# Nanobody design against RsbW

The target is anti-sigma B factor RsbW from an unclassified Actinomycetota bacterium.

Target sequence: MDDYVKIDIPAKAEFVSLGRLALSGLLRSRGGYSEDALDDLKLALTEACSNSVRHAYDHDEGQVHLEFTVHSDRVTLLIRDEGGGFHEEDDDCPECRGFDGLHLAEGGMGMSIIRAVVDGFDLQKPNGGGTVLILTKHRDL

Starting nanobody, numbered sequentially along the chain: QVQLVESGGGLVQAEGSLRLSCLVSGDISGILFIGWYRQAPGKQREFVARIFSNGKIDYADSVRGRFTISKDNSKKTLYLQMGSLQPEDTAVYYCRLLKDTSYWGQGTQVTVSS

Predicted structure:
Amino acid sequence: MDDYVKIDIPAKAEFVSLGRLALSGLLRSRGGYSEDALDDLKLALTEACSNSVRHAYDHDEGQVHLEFTVHSDRVTLLIRDEGGGFHEEDDDCPECRGFDGLHLAEGGMGMSIIRAVVDGFDLQKPNGGGTVLILTKHRDL
Amino acid sequence: QVQLVESGGGLVQAEGSLRLSCLVSGDISGILFIGWYRQAPGKQREFVARIFSNGKIDYADSVRGRFTISKDNSKKTLYLQMGSLQPEDTAVYYCRLLKDTSYWGQGTQVTVSS
């Protein structure tokens, strides 16, 4: 039987830490994940939630819906919002490049970080709006 | 191909200071962050500090205020200035660079005597 946690947080930067605490508590209690893997998952969660905070609600106060599912061999993080989805700035970010100094835009780098630290990455855009990001990490212990 | 070589570890008294270096060579295009991790005897490796390519810096709570991460792009070197060292900081310290995957150095031993 899989363990499952669902938490809704306000789409505000100060509440992202609550999601990280819940993820940490869940995975540490179950075991199977190194501190390296847990740190990478917390980083991915932070970047995913930050995308929803910045882009989903255009200054409105919405929610970010988090679902953590611990399977026998992996954990799945689902991050969902109901906001407007992609913005033009995300597609045309000339500062979203490799390491060459101090000019990389935060939003452009976030998805690259997520992809680099997780094992599975699936981004969905439901017809009704919003964004669903599904991340997977295999246990490493 | 990226290569990371740590140096600067050693034996230091409690409350002392030490500066670690990580020399980076190879192709660093597409780097997302570079940072420090550590592994104490009998424990799993843990995050210490990192610099993202946009300049943002992140610290573990256990070292915030005592350790300072910095880099010198002209020397392709990452630094960790460690102050107010305690015996609990005893560990092998590793440099990590993330781009398409993680690259790790071989580590440098830091021992803090009481």

All structures and outcomes here are computed predictions, and none comes from an experiment.

## Trial 1: Ile31Tyr/Lys56Arg

Ile31Tyr/Lys56Arg is expected to be a stronger binder than the starting nanobody, and it becomes the template on which further mutations are made. In CDR2, Lys56 has no lasting contact with the target, whereas Arg56 forms a salt bridge with the target's Glu47. In CDR1, Ile31 rests against the target's Phe99, a contact that Tyr31 does not hold in this pose. Arginine's long reach and broad charged tip suit a carboxylate, so the bridge is the likelier source of the gain, though neither mutation is tried alone.

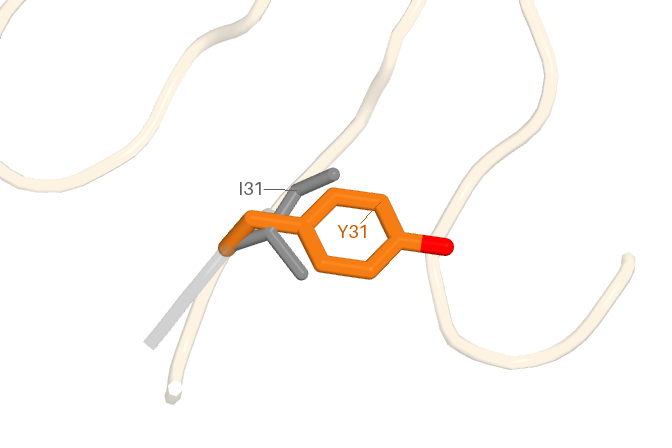
Ile31Tyr with the old binder laid onto the new pose, old side chain gray and new orange; target residues, blue in close-ups, are too distant to appear. Here and below, any dashes link polar atoms that lie close in one sampled model; the text goes by what most predictions agree on, which may be fewer bonds.

## Trial 2: Leu32Ile/Phe33Leu/Arg96Tyr

By the model, Leu32Ile/Phe33Leu/Arg96Tyr is far less likely to bind, and the template stays. In the template, CDR1 residues Leu32 and Phe33 lie against the target's helices, the first on Ser112 and Ile113 and the second on Leu43. Arg96 in CDR3 pairs with the target's Asp40. The variant cannot be placed reliably, so its contacts are unknown. Tyrosine cannot supply the charge for that salt bridge, but the CDR1 mutations may also contribute.

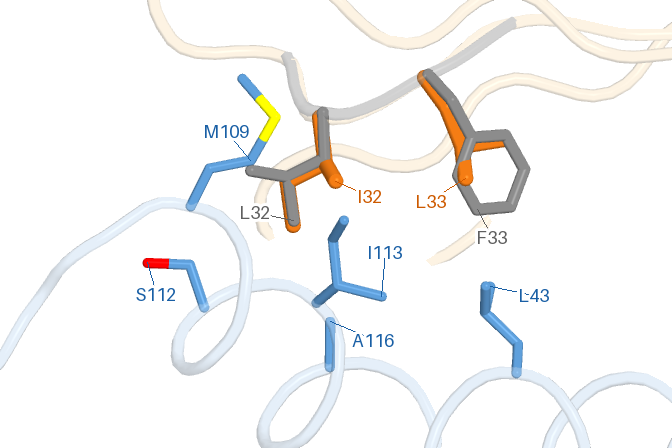
Leu32Ile and Phe33Leu laid onto the template's pose, near target Leu43, Ser112 and Ile113.

## Trial 3: Phe52Tyr/Gly55Val

Phe52Tyr/Gly55Val is expected to be a weaker binder and is not kept. Phe52 in CDR2 spans a hydrophobic patch formed by the target's Leu43, Met109 and Ile113. Tyr52 keeps Met109 and Ile113 but loses Leu43, perhaps because its hydroxyl fits poorly among nonpolar side chains. Binder position 55 makes no persistent contact as either residue, although replacing a flexible glycine with valine could strain the loop.

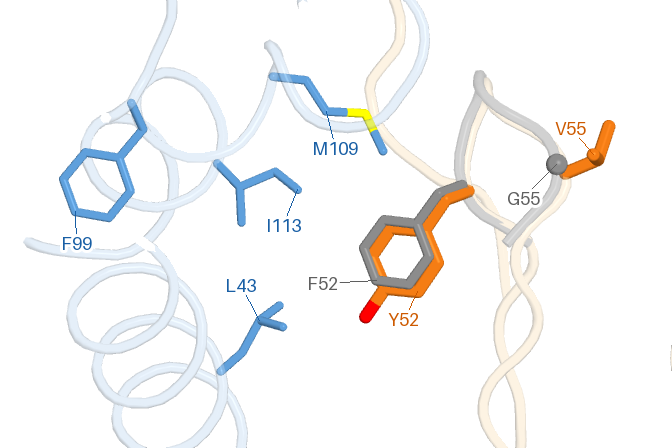
Phe52Tyr and Gly55Val with target Leu43, Phe99, Met109 and Ile113.

## Trial 4: Leu32Val/Gly55Phe

The model rates Leu32Val/Gly55Phe less likely to bind, so the template is unchanged. The shorter Val32 still meets the target's Ile113 but no longer reaches Ser112, and Phe55 finds no stable partner. The pose also shifts, separating the binder's Gln44, Arg45 and Leu98 from the target's Ser34, Asp36 and Val117, respectively. Either a poorer fit at position 32 or a reshaped CDR2 could move the nanobody in this way.

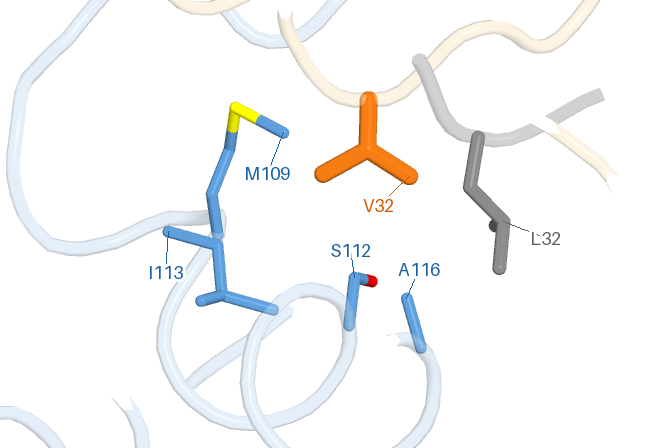
Leu32Val with target Met109, Ser112, Ile113 and Ala116.

## Trial 5: Ser53Pro/Arg56Lys

With Ser53Pro/Arg56Lys, the nanobody is expected to be a much weaker binder, and both mutations are dropped. Returning to lysine reduces the salt bridge with the target's Glu47 to a faint contact. Ser53 only grazes the target's Met109, while Pro53 settles against Leu104, and the binder's Ile34 picks up the target's Phe99. In exchange, the binder's Phe52, Asn54 and Leu98 lose the target's Leu43, Met109 and Val117, respectively. Proline restricts the backbone and may rearrange CDR2, adding to the cost of the lost bridge.

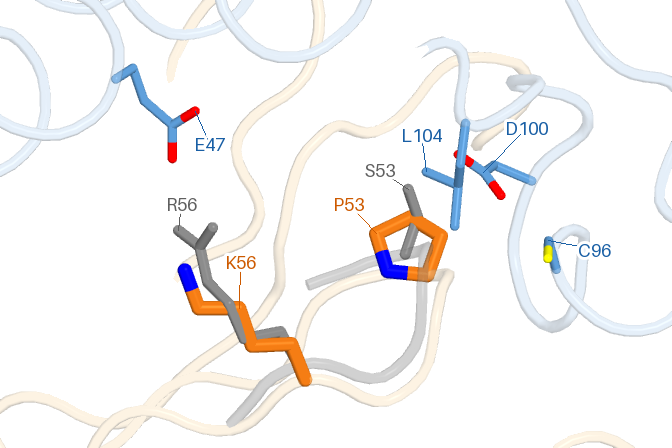
Ser53Pro and Arg56Lys with target Glu47 and Leu104, the old binder laid onto the new pose.

## Trial 6: Phe52Tyr/Gly55Val/Arg96Val

Phe52Tyr/Gly55Val/Arg96Val is far less likely to bind, according to the model, and is set aside. No dependable pose emerges. The same CDR2 mutations in trial 3 do less harm and still give a defined complex, so the further drop points to Arg96Val. A short, uncharged valine cannot pair with the target's Asp40, which suggests that this salt bridge helps anchor the nanobody.

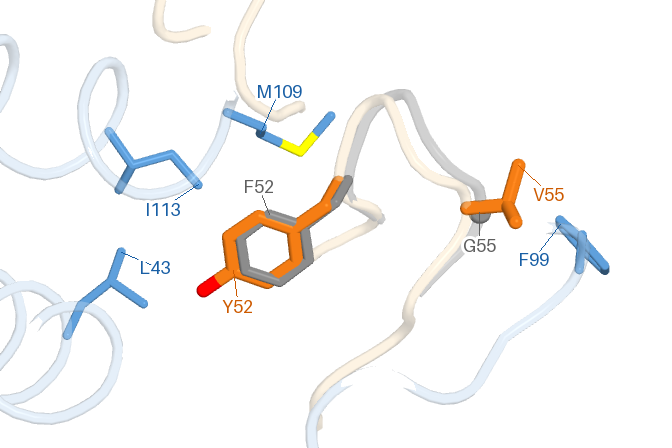
Phe52Tyr and Gly55Val laid onto the template's pose, near target Leu43, Met109 and Ile113.

## Trial 7: Leu32Tyr/Arg96Tyr

A much weaker binder is expected from Leu32Tyr/Arg96Tyr, and the template stands. The model again fails to settle on a placement. Tyr96 removes the positive charge facing the target's Asp40, while Tyr32 brings a bulky ring to the spot where leucine fits against the target's Ser112 and Ile113. Either could be damaging, and this trial does not separate them.

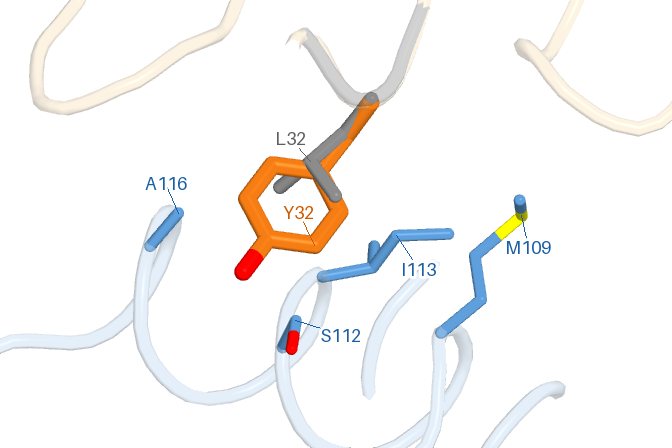
Leu32Tyr laid onto the template's pose, near target Met109, Ser112, Ile113 and Ala116.

## Trial 8: Phe33Leu/Ser53Ala/Asp100Thr

Phe33Leu/Ser53Ala/Asp100Thr is more likely to bind, by the model, and becomes the template. Leu33 only brushes the target's Leu43, where Phe33 sits firmly against it. Ala53, like serine, stays at the edge of the target's Met109. In CDR3, the binder's Asp100 has no regular partner, and Thr100 comes lightly against the target's Ala116. These small differences do not explain the gain. Removing a negative charge may help against so acidic a target, but no single mutation can take the credit.

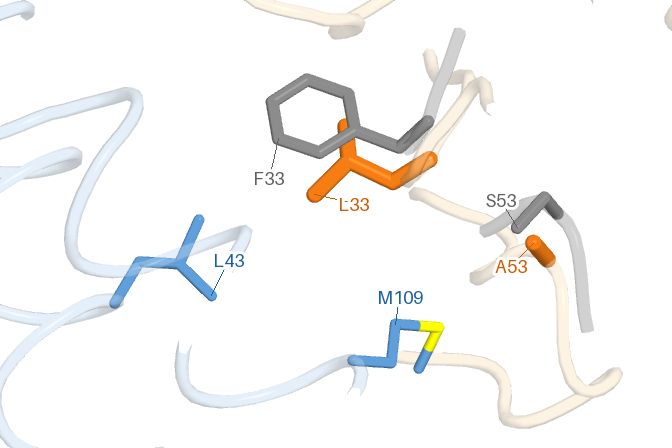
Ser53Ala and Phe33Leu with target Leu43 and Met109.

## Trial 9: Asn54Ile/Arg56Tyr

The model makes Asn54Ile/Arg56Tyr far less likely to bind, and it is discarded. Ile54 keeps asparagine's contact with the target's Met109 and adds Leu104. Tyr56, however, loses the salt bridge to the target's Glu47 and gains nothing lasting. The pose shifts, and the binder's framework Tyr37 loses a hydrogen bond to the target's Asp39. As in trial 5, a new contact with Leu104 does not appear to make up for losing Arg56.

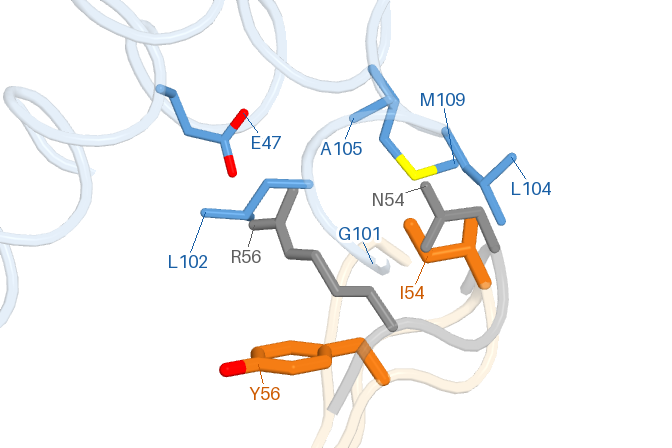
Asn54Ile and Arg56Tyr with target Glu47, Leu104 and Met109.

## Trial 10: Asn54Phe/Arg96His

Asn54Phe/Arg96His is expected to be a far weaker binder, leaving the template in place. The nanobody adopts a different pose altogether. Phe54 is away from the target's Met109 and only skims Lys42, while His96 is away from the target's Asp40 and only skims Glu47. Histidine is shorter than arginine and mostly neutral, so it probably cannot hold the salt bridge. The large ring at position 54 may also disfavor the original pose.

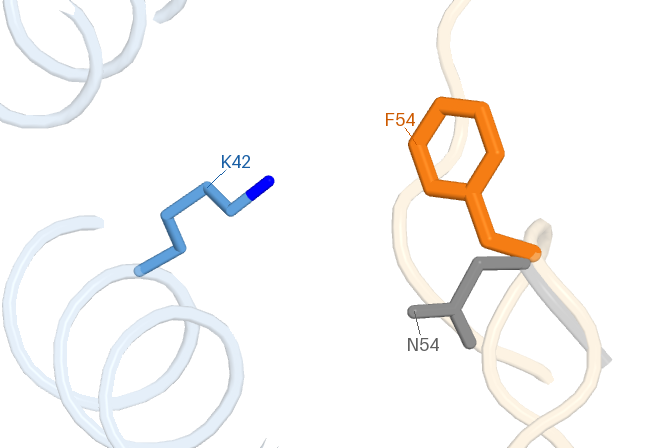
Asn54Phe with target Lys42, the old binder laid onto the new pose.

## Trial 11: Leu32Ile/Asn54Val

By the model, Leu32Ile/Asn54Val is much less likely to bind, and neither mutation is retained. Ile32 contacts the target's Ile113 but loses Ser112, as valine does in trial 4. Val54 remains on the target's Met109. The binder's Trp104 gains the target's Asp36, but Tyr37 loses its hydrogen bond to the target's Asp39, and Leu98 leaves the target's Val117. Both new side chains branch next to the backbone, which may alter how their loops sit despite their suitable hydrophobicity.

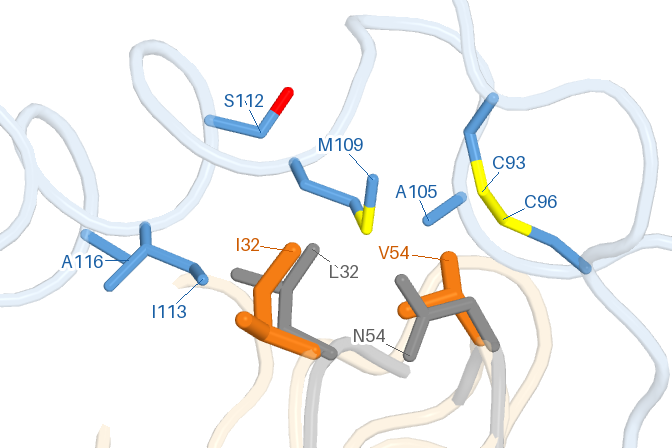
Leu32Ile and Asn54Val with target Met109, Ser112 and Ile113, the old binder laid onto the new pose.

## Trial 12: Leu32Glu/Lys99His

Leu32Glu/Lys99His gives what is expected to be a much weaker binder, so the template holds. Glu32 lies against the target's Ser112 and Ile113 just as leucine does. In CDR3, His99 has the same marginal contact with the target's Ala116 as lysine. The contacts therefore do not account for the drop, but chemistry may: a carboxylate beside Ile113 gives up water without a compensating charge, and both mutations make the binder more negative.

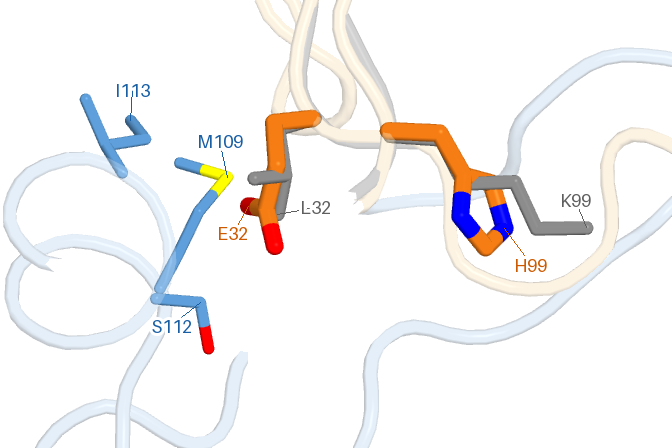
Leu32Glu and Lys99His with target Met109, Ser112 and Ile113, the old binder laid onto the new pose.

## Trial 13: Ser29Val/Asn54Asp

Ser29Val/Asn54Asp is expected to be a stronger binder and takes over as the template. Position 29 in CDR1 has no sustained contact before or after, and Asp54 lies on the target's Met109 as asparagine does, so the contacts leave the gain unexplained. Aspartate keeps asparagine's size and shape and might steady the CDR2 turn. The result also shows that an added negative charge can be tolerated at this position.

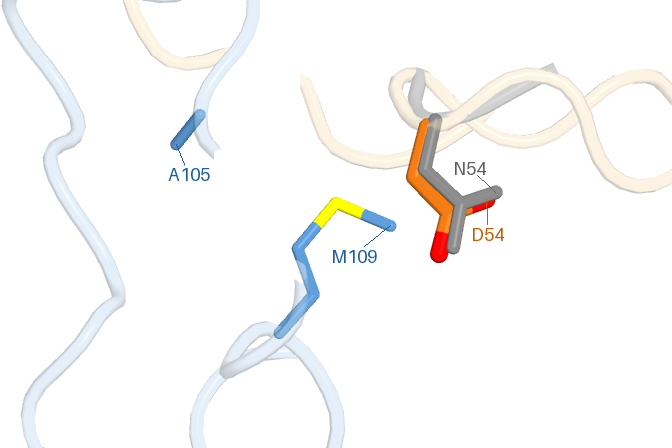
Asn54Asp with target Ala105 and Met109, the old binder laid onto the new pose.

## Trial 14: Val29Ser/Phe52Leu/Asp54Asn

Val29Ser/Phe52Leu/Asp54Asn is less likely to bind, by the model, and is not carried forward. Ser29 lightly touches the target's Asp100, and Asn54 stays on Met109. Leu52 holds the target's Met109 and Ile113 but loses Leu43, like tyrosine in trial 3. The binder's Tyr37 and Leu98 also let go of the target's Asp39 and Val117. Phenylalanine seems to cover the patch best, but this variant also undoes trial 13, which alone could explain the decline.

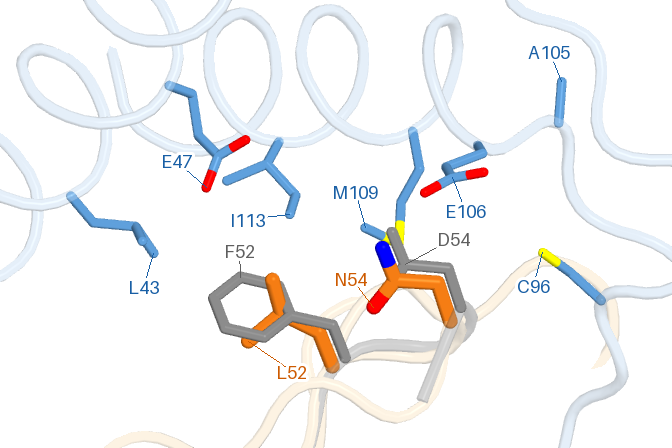
Phe52Leu and Asp54Asn with target Leu43, Met109 and Ile113.

## Trial 15: Arg96Thr/Lys99Tyr

The model finds Arg96Thr/Lys99Tyr far less likely to bind, and the template remains. The variant has no trustworthy pose. Both mutations remove positive charge from CDR3, but Lys99 is only at the fringe of the target's Ala116, whereas Arg96 bridges to the target's Asp40. Given the earlier replacements of Arg96, the short, neutral threonine is the more probable cause.

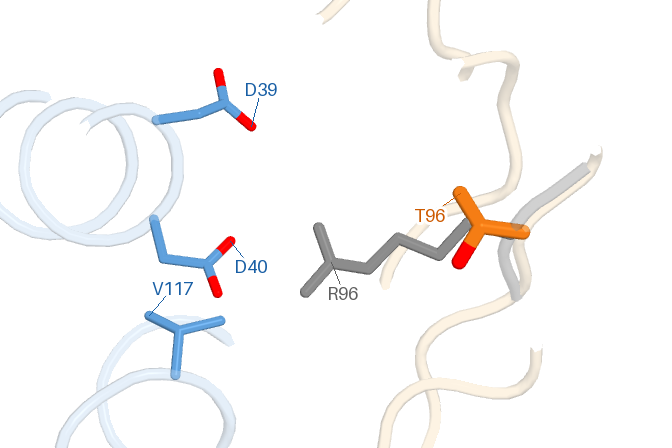
Arg96Thr laid onto the template's pose, near target Asp39, Asp40 and Val117.

## Trial 16: Gly30Arg/Leu32Pro/Asp54Thr

Gly30Arg/Leu32Pro/Asp54Thr is expected to be a far weaker binder and is rejected. Where CDR1's Gly30 has no steady partner, Arg30 hydrogen-bonds to the backbone of the target's His103 and lies against Leu104. Pro32 keeps the target's Ile113 but trades Ser112 for Met109, and Thr54 adds the target's Cys96 to its Met109 contact. The new contacts bring no net benefit, possibly because losing a glycine and adding a proline distorts CDR1.

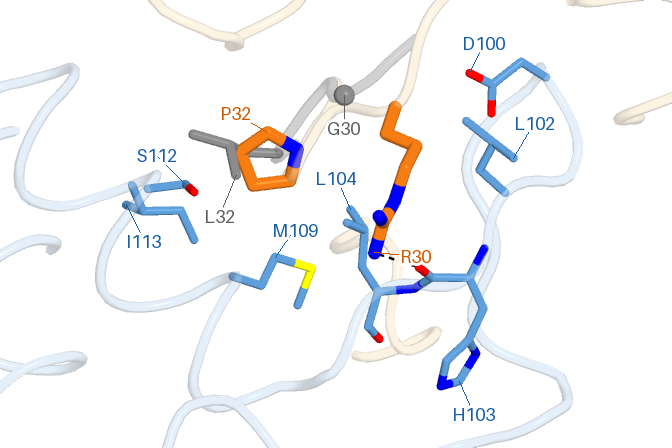
Leu32Pro and Gly30Arg with target His103, Leu104, Met109, Ser112 and Ile113.

## Trial 17: Ile28Val/Tyr31Phe/Leu98Asp

For Ile28Val/Tyr31Phe/Leu98Asp, binding is much less likely by the model, and the template is kept. The variant's placement is too uncertain to read contacts from. In the current template, Ile28 in CDR1 has no consistent contact, Tyr31 rests on the target's Phe99, and Leu98 in CDR3 covers the target's Ala116 and Val117. The CDR1 mutations are conservative, so suspicion falls on Asp98, which would put a charge against a nonpolar stretch of helix.

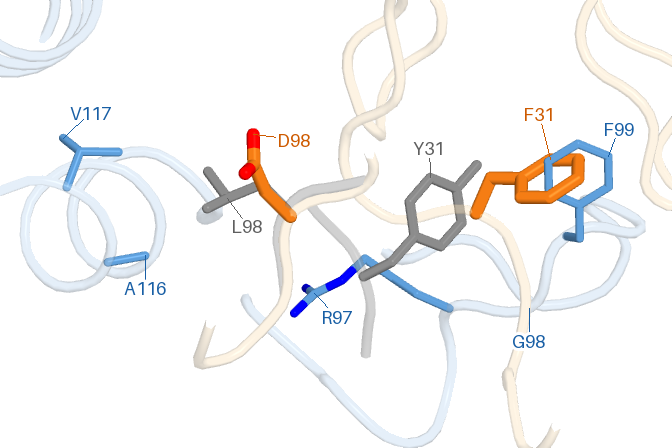
Leu98Asp and Tyr31Phe laid onto the template's pose, near target Phe99, Ala116 and Val117.

## Trial 18: Arg50Asn/Arg96Lys/Thr100Gln

Arg50Asn/Arg96Lys/Thr100Gln is expected to be a much weaker binder, and the template does not change. Asn50 in CDR2 loses arginine's salt bridge to the target's Asp39, and the framework's Tyr37 and Phe47 lose Asp39 too. Lys96 keeps the positive charge but hardly reaches the target's Asp40. Gln100, like threonine, only grazes the target's Ala116. New contacts from the binder's Val29 and Asp54 to the target's Leu102 and Cys96 do not compensate. The weakened hold on the neighboring aspartates is the most plausible cause.

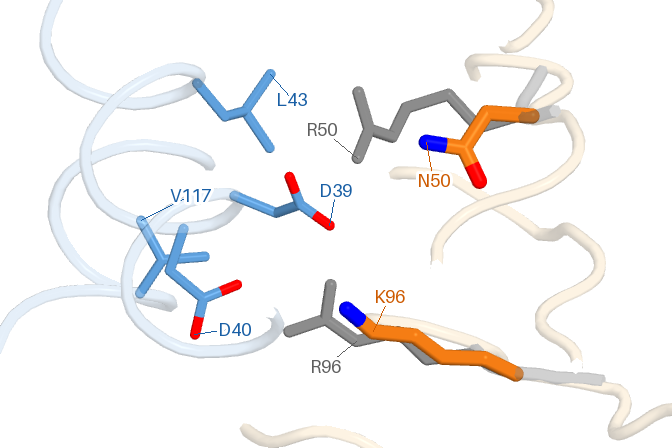
Arg96Lys and Arg50Asn with target Asp39, Asp40, Leu43 and Val117.

## Final design

The best design is the template from trial 13, which carries Ser29Val/Ile31Tyr/Phe33Leu/Ser53Ala/Asn54Asp/Lys56Arg/Asp100Thr. It is expected to be a far stronger binder than the starting nanobody, and its interface is predicted with confidence.

Final sequence: QVQLVESGGGLVQAEGSLRLSCLVSGDIVGYLLIGWYRQAPGKQREFVARIFADGRIDYADSVRGRFTISKDNSKKTLYLQMGSLQPEDTAVYYCRLLKTTSYWGQGTQVTVSS

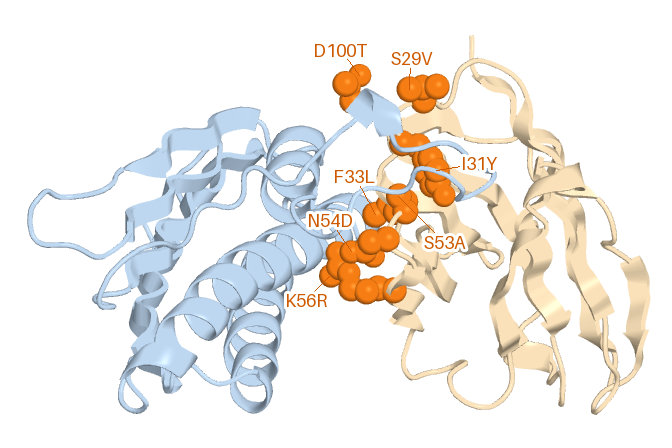
The final complex, with the target pale blue, the binder pale orange and side chains that differ from the start as orange spheres.

## What the predictions favor against RsbW

The predictions favor arginines facing the target's acidic helical surface. The binder's Arg45, Arg50, Arg96 and Arg56 pair with the target's Asp36, Asp39, Asp40 and Glu47, respectively. Every variant that replaces Arg96 or the new Arg56 fares far worse, even with lysine, although each carries other mutations. The unmutated framework supports this region, with Tyr37 and Phe47 on the target's Asp39 and Gln44 on Glu35.

The target's nonpolar surface appears to need closely fitted hydrophobic side chains. These are the binder's Leu32 on Ser112 and Ile113, Phe52 across Leu43, Met109 and Ile113, and Leu98 on Ala116 and Val117. The binder's Tyr31, Lys71 and Asn73 gather around the target's loop residue Phe99. At binder position 54, beside the target's Met109, the best designs have aspartate or asparagine.

The improved variants leave the salt bridges and Leu32, Phe52 and Leu98 intact while changing positions around them. The predictions argue against acidic residues at binder positions 32 and 98, prolines at 32 and 53, and replacing Gly55, though none of these is tested alone. They also argue against giving up an established salt bridge or helix contact for new contacts around the target's Leu102 to Leu104.